Nanobody design against a DUF2155 domain-containing protein

The nanobody covers a patch of strands and loops on a DUF2155 domain-containing protein from Rhodobacterales. The strands present aromatic rings, a methionine and an arginine, while the loops mix alanines and a leucine with polar and acidic side chains. All structures and binding effects described here are inferred by computation, not measured.

Target sequence: MIRAAAVFSLSALIGTAVSAQDYVSADGAMMRGLDKVNGETQDLDIATGGSAIFGDLRVRLGGCRYPADNPSGEAFAFVTIEKVPSQEQVFEGWMMASAPALNALDHPRYDVWALRCKTPAAE

Starting nanobody: QLQLVESGGGLVQAGGSMRLSCAASRNISSFIVGWHRQAPGKQRELVAKISSKGTKYADSVKGRFTISRDNTKNTVYLQMNSLKVEDTAVYYCAALDQSEIALYWGQGTQVTVSS

The predicted pose of the binder on its target:
Amino acid sequence: MIRAAAVFSLSALIGTAVSAQDYVSADGAMMRGLDKVNGETQDLDIATGGSAIFGDLRVRLGGCRYPADNPSGEAFAFVTIEKVPSQEQVFEGWMMASAPALNALDHPRYDVWALRCKTPAAE
Amino acid sequence: QLQLVESGGGLVQAGGSMRLSCAASRNISSFIVGWHRQAPGKQRELVAKISSKGTKYADSVKGRFTISRDNTKNTVYLQMNSLKVEDTAVYYCAALDQSEIALYWGQGTQVTVSS
Repeated sequence: MIRAAAVFSLSALIGTAVSAQDYVSADGAMMRGLDKVNGETQDLDIATGGSAIFGDLRVRLGGCRYPADNPSGEAFAFVTIEKVPSQEQVFEGWMMASAPALNALDHPRYDVWALRCKTPAAE
Repeated sequence: QLQLVESGGGLVQAGGSMRLSCAASRNISSFIVGWHRQAPGKQRELVAKISSKGTKYADSVKGRFTISRDNTKNTVYLQMNSLKVEDTAVYYCAALDQSEIALYWGQGTQVTVSS
């Protein structure tokens, strides 16, 4: 008489979800300008799709994105800068708040850089 | 993903020379690559960068430091000559991928210049 032992194998469902890095698009960015001639700084609060004037420059924000798990520690801001009134473009690209000089405006008088994206929890 | 490993730091006398290396785990020939440094109690600052548009240096190191790269080794170098005590800092390599919008940092290498 052979007893068949039913071996109940608990098969673990091996599911590996490969997640892309979670970036969040913000409604704006905080940026800073420096006038190297007089040493004055100005914070620029720019809505996404908006702009601000700093010196003879118009600073346009095309978008700001931040990692969902580190919203205050990093920001990628797409920035276009032009001279006023000529509208000559002098910068276009992604600025990084953690390394602002890597892709920076090259201007003899003004520096402009991203500080952070605006986030819903930042109040 | 991309790993960056700095090497070549250490102790050196003022007036001496040192070469830092930043080895990447894959090709970075299209990236903007920069050496930054951070001295105690100071903010991290860009020292030198290299891209397809050329090189740029901080005024404090111009004429003394040279950034270069060897794409066959996925490595970016910082040659530091005429070292001064104020060059003492942790030196970090950073690489920016503009096409994927990603920024990578190494863990840093200490440079100490003694008088």

Numbering runs sequentially along each chain, not by an antibody scheme. At the start, the binder's CDR3 lies over the strands, with L96 on target M96, I101 on target F76 and W94, and L103 on target F76. Binder I32 in CDR1 and framework residues H36, L46 and W105 cover the target loop from A99 to N103. From CDR2, K49 hydrogen-bonds to that loop's backbone, and K56 forms a salt bridge with target D106. All mutations are in the binder, and each variant is built on and compared with the running best, initially the starting design.

I32F+A94L is expected to hurt badly. Binder I32 rests against target L102 and N103, and A94 just reaches L102, but the mutated nanobody cannot be placed reliably. Larger side chains may crowd the loop, though neither mutation can be blamed separately.

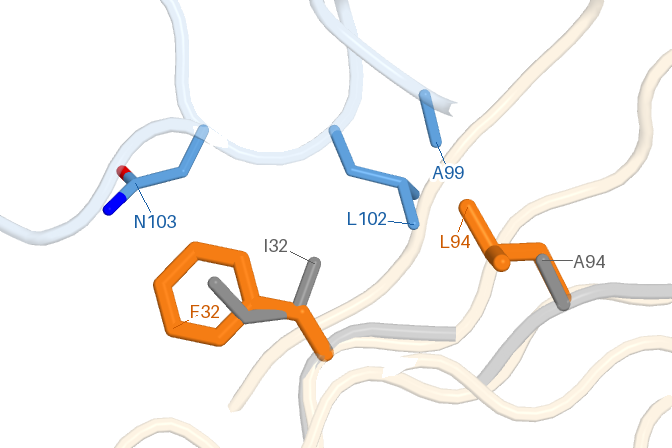
I32F+A94L laid onto the earlier pose near target A99, L102 and N103, with old side chains gray, new ones orange and target residues blue. Dashes in these pictures mark polar contacts in a single prediction; the text follows the consensus of the predictions, so the two can differ.

Q98L, in CDR3, is expected to help and becomes the running best. Glutamine and leucine both only graze target W94 and N103, so the contacts do not explain the gain.

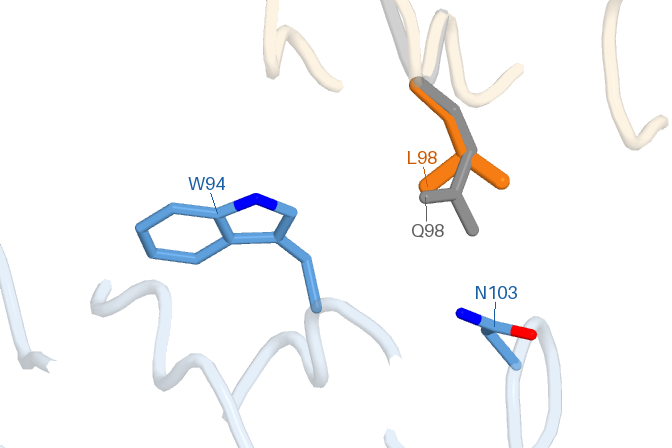
Q98L beside target W94 and N103.

K49S is expected to hurt severely. The binder's lysine lies against target L102 and hydrogen-bonds to the backbone of A101 and L102, whereas serine leaves no dependable binding mode. Serine can also donate a hydrogen bond, but it is probably too short to reach the loop.

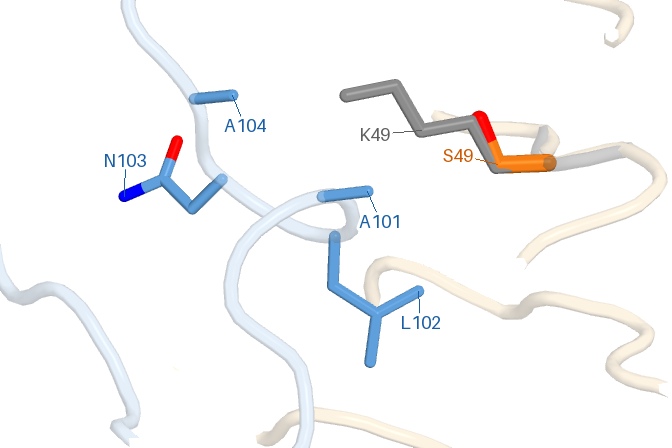
K49S laid onto the earlier pose, with target A101, L102, N103 and A104.

With L98E, the change is expected to hurt. Glutamate replaces leucine's glancing contacts with a hydrogen bond to target N103, which does not explain the loss. A new hydrogen bond need not be a net gain, since polar groups give up water to form it.

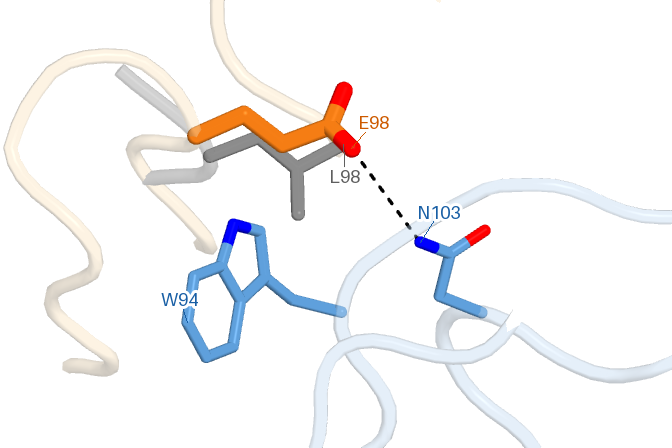
L98E beside target W94 and N103.

A102S is expected to make little difference and is not kept. This CDR3 alanine only brushes target F76, and serine makes no lasting contact, suggesting that little depends on that touch.

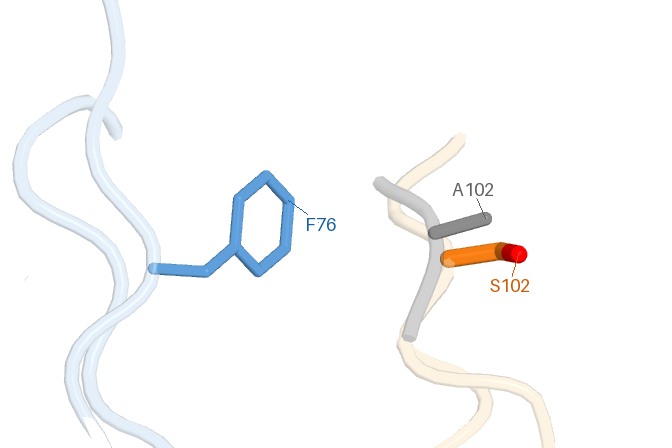
A102S near target F76.

L98I is expected to hurt greatly. Leucine's light contacts with target W94 and N103 give way to an uncertain placement of the whole binder. Such faint contacts cannot account for this, though isoleucine branches closer to the backbone and might alter the shape of CDR3.

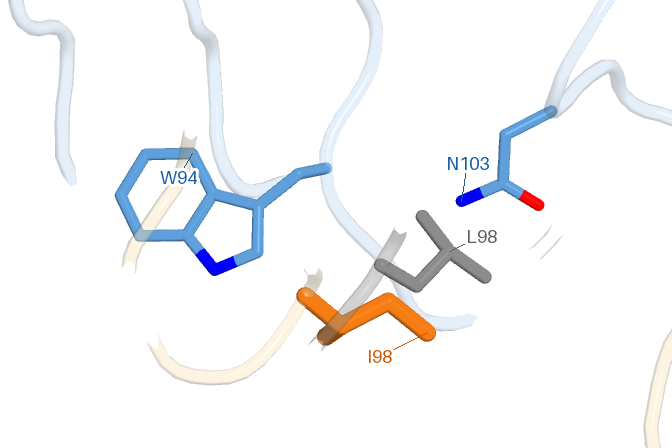
L98I with target W94 and N103.

L96F is expected to help, and it joins L98 in the running best. Leucine at binder position 96 contacts target M96 and L102, while phenylalanine contacts M96 and F76. Binder H36 also loses its contact with target L102. The broad ring plausibly fits the aromatic and sulfur-containing side chains of the strands well enough to outweigh these losses.

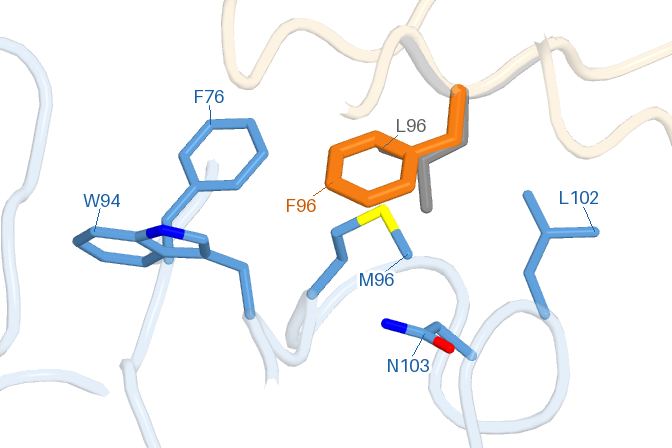
L96F among target F76, W94, M96, L102 and N103.

Together, K56G+F96I are expected to hurt badly. They remove the lysine that pairs with target D106 and the ring that sits on target F76 and M96, and no trustworthy complex emerges. Either loss could be responsible.

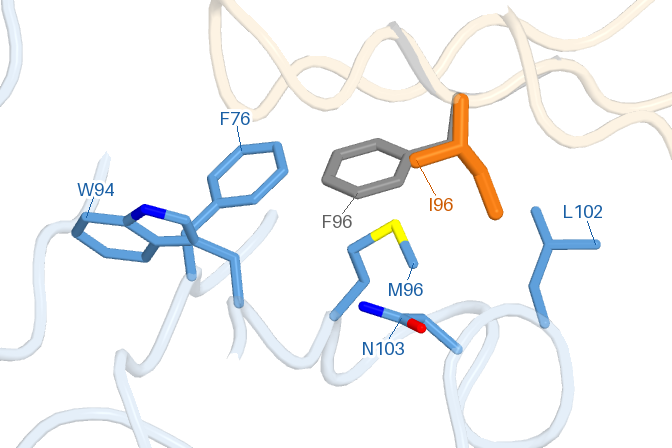
F96I, in the variant laid onto the earlier pose, with target F76, W94, M96, L102 and N103.

K56V+Y104K is expected to hurt a great deal. Valine cannot form the salt bridge to target D106, while binder Y104 in CDR3 has no persistent target contact to lose. The binding mode becomes uncertain, perhaps through loss of the charge pair, but the two effects cannot be separated.

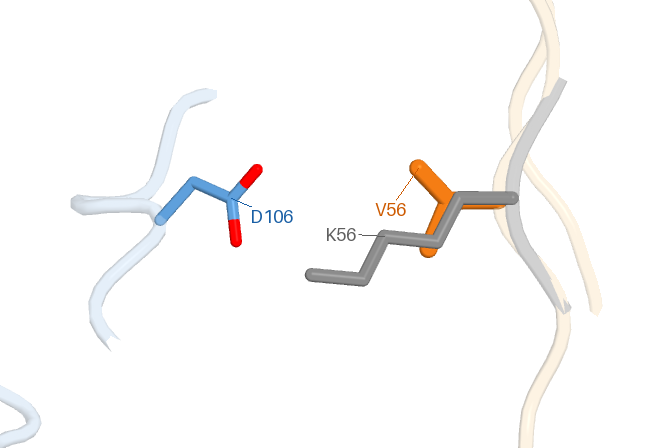
K56V, in the variant laid onto the earlier pose, with target D106.

The pair K49Y+L103W is expected to hurt severely. Beforehand, binder K49 holds the backbone of target A101 and L102, and binder L103 lies on target F76 and M96. Afterward the nanobody has no convincing placement. Tyrosine may fail to reproduce the lysine's hydrogen bonds, tryptophan may be too bulky, or both.

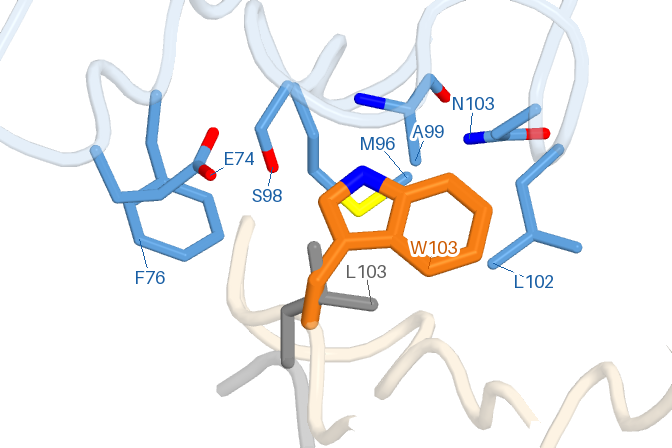
L103W, in the variant laid onto the earlier pose, with target E74, F76, M96, S98, A99, L102 and N103.

On its own, Y104Q is expected to hurt greatly. The tyrosine has no stable contact with the target, yet replacing it leaves the complex unresolved. Contacts offer no explanation, although the ring may support CDR3 from within the nanobody. This also cautions against blaming K56V for the outcome of K56V+Y104K.

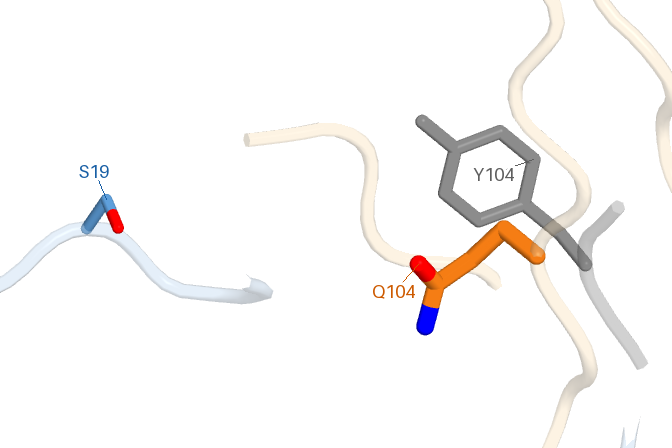
Y104Q with target S19.

I101E is expected to hurt badly. In the running best, the isoleucine sits against target R65, F76 and W94, and with glutamate the binder cannot be positioned with confidence. A carboxylate could in principle pair with the arginine, but burying it against aromatic rings probably costs more.

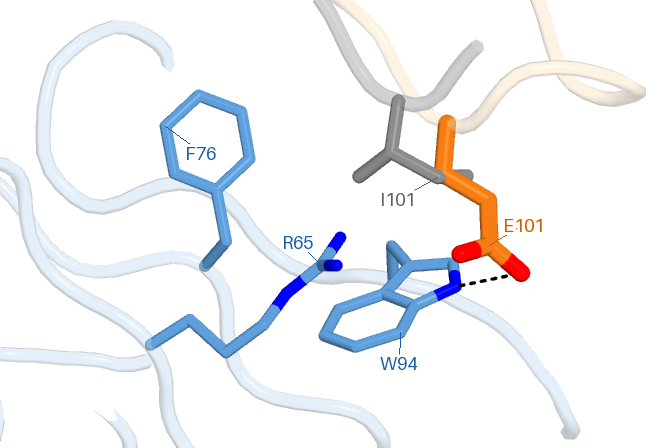
I101E beside target R65, F76 and W94.

For I32W, the mutation is expected to hurt a great deal. Isoleucine contacts target L102 and N103, whereas tryptophan, in a different binding pose, lies against target F78, E92, G93 and W94 and hydrogen-bonds to the E92 backbone. The original site may lack room for a ring, which would also fit the outcome of I32F+A94L.

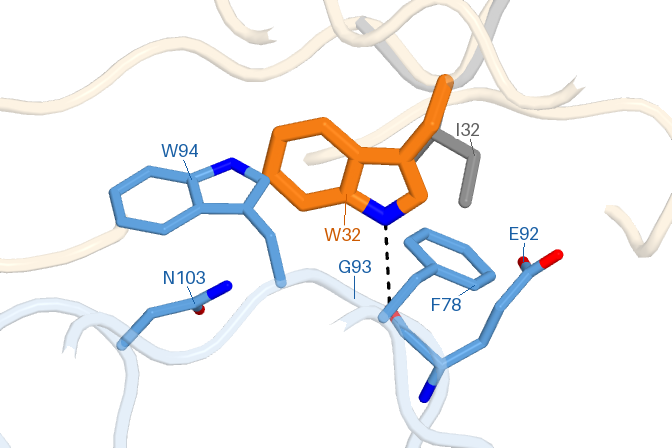
I32W with the old binder laid onto the new pose, showing target F78, E92, G93, W94 and N103.

F96K+E100Y is expected to hurt severely. Binder F96 rests on target F76 and M96, and E100, also in CDR3, skims target R65, but the variant has no reliable placement. Putting a charge where the ring meets a hydrophobic surface is a plausible cause, though the tyrosine may contribute.

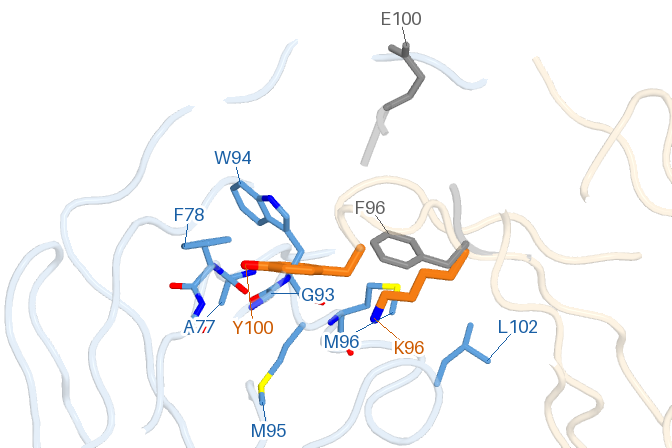
F96K+E100Y laid onto the earlier pose, with target A77, F78, V79, G93, W94, M95, M96 and L102.

L98E+I101V is expected to help, and both mutations enter the running best alongside F96. Binder L98 by now has no regular target contact, and glutamate lightly touches target W94 and N103. Valine keeps isoleucine's contacts with target R65, F76 and W94 and may fit them more comfortably. L98E alone is unfavorable in the earlier design with L96, but that background differs, so neither mutation can take sole credit.

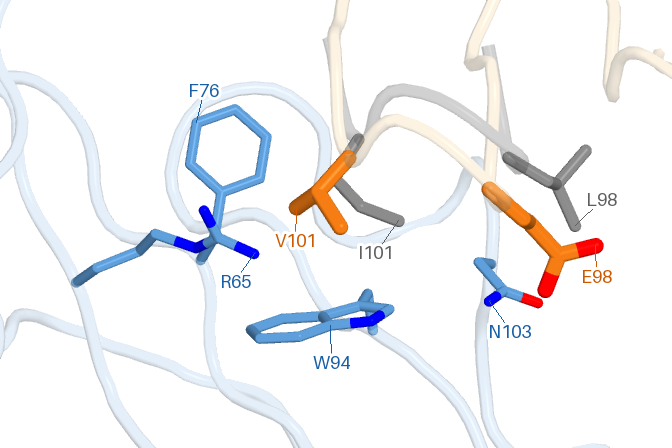
L98E+I101V with target R65, F76, W94 and N103.

The reversion F96L is expected to hurt greatly. Phenylalanine now spans target F76, W94 and M96, whereas leucine meets only M96 and N103. Binder E98 gains hydrogen bonds to target N103 and the W94 backbone, but these apparently do not make up for the lost aromatic contacts.

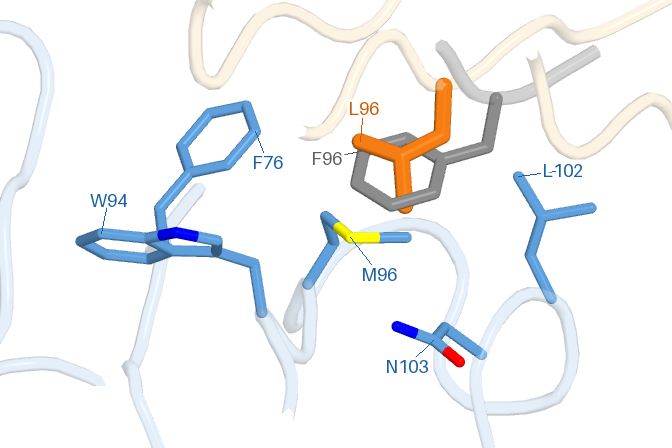
F96L among target F76, W94, M96, L102 and N103.

In combination, V33T+F96L is expected to hurt badly. At binder position 33 in CDR1, valine and threonine both just graze target L102. Leucine again trades target F76 and W94 for N103, and binder E98 gains the same hydrogen bonds. F96L alone is enough for a large predicted loss, and V33T does not rescue it.

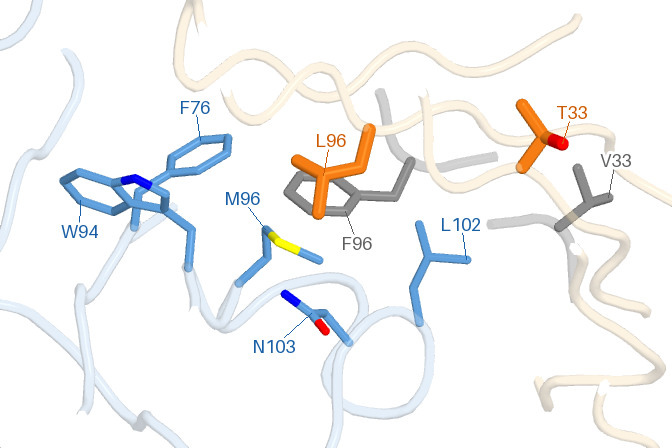
V33T+F96L with target F76, W94, M96, L102 and N103.

The overall best design differs from the start by L96F+Q98E+I101V. Together these mutations are expected to help greatly, and the interface is predicted with confidence.

Final nanobody: QLQLVESGGGLVQAGGSMRLSCAASRNISSFIVGWHRQAPGKQRELVAKISSKGTKYADSVKGRFTISRDNTKNTVYLQMNSLKVEDTAVYYCAAFDESEVALYWGQGTQVTVSS

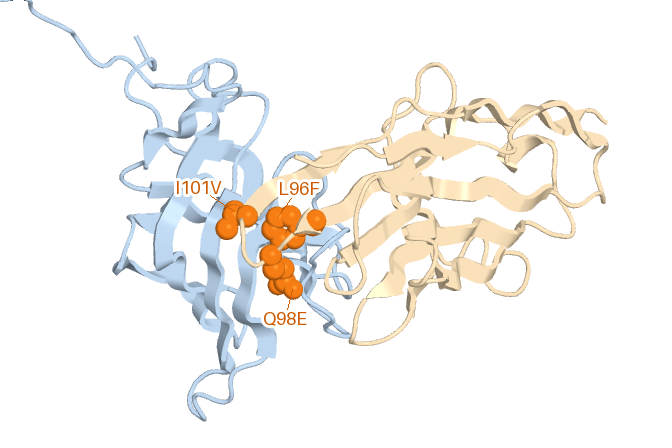
The whole final complex, with the target pale blue, the binder pale orange and the side chains that differ from the start as orange spheres.

The predictions favor a hydrophobic CDR3 over target F76, W94 and M96: phenylalanine at binder position 96, a compact aliphatic residue such as valine at 101, and leucine at 103. On the target loop from A99 to N103, they favor binder I32 and the backbone hydrogen bonds of K49. Binder L46 and W105 also cover that loop but are untested. K56 seems worth keeping for its salt bridge to target D106, although no variant changes it alone. Binder position 98 appears to depend on its surroundings, and Y104 is best retained despite having no lasting target contact. The predictions argue against bulky rings at binder position 32, shortening K49, placing charges on the aromatic patch, and giving up the ring at 96 in exchange for nearby hydrogen bonds.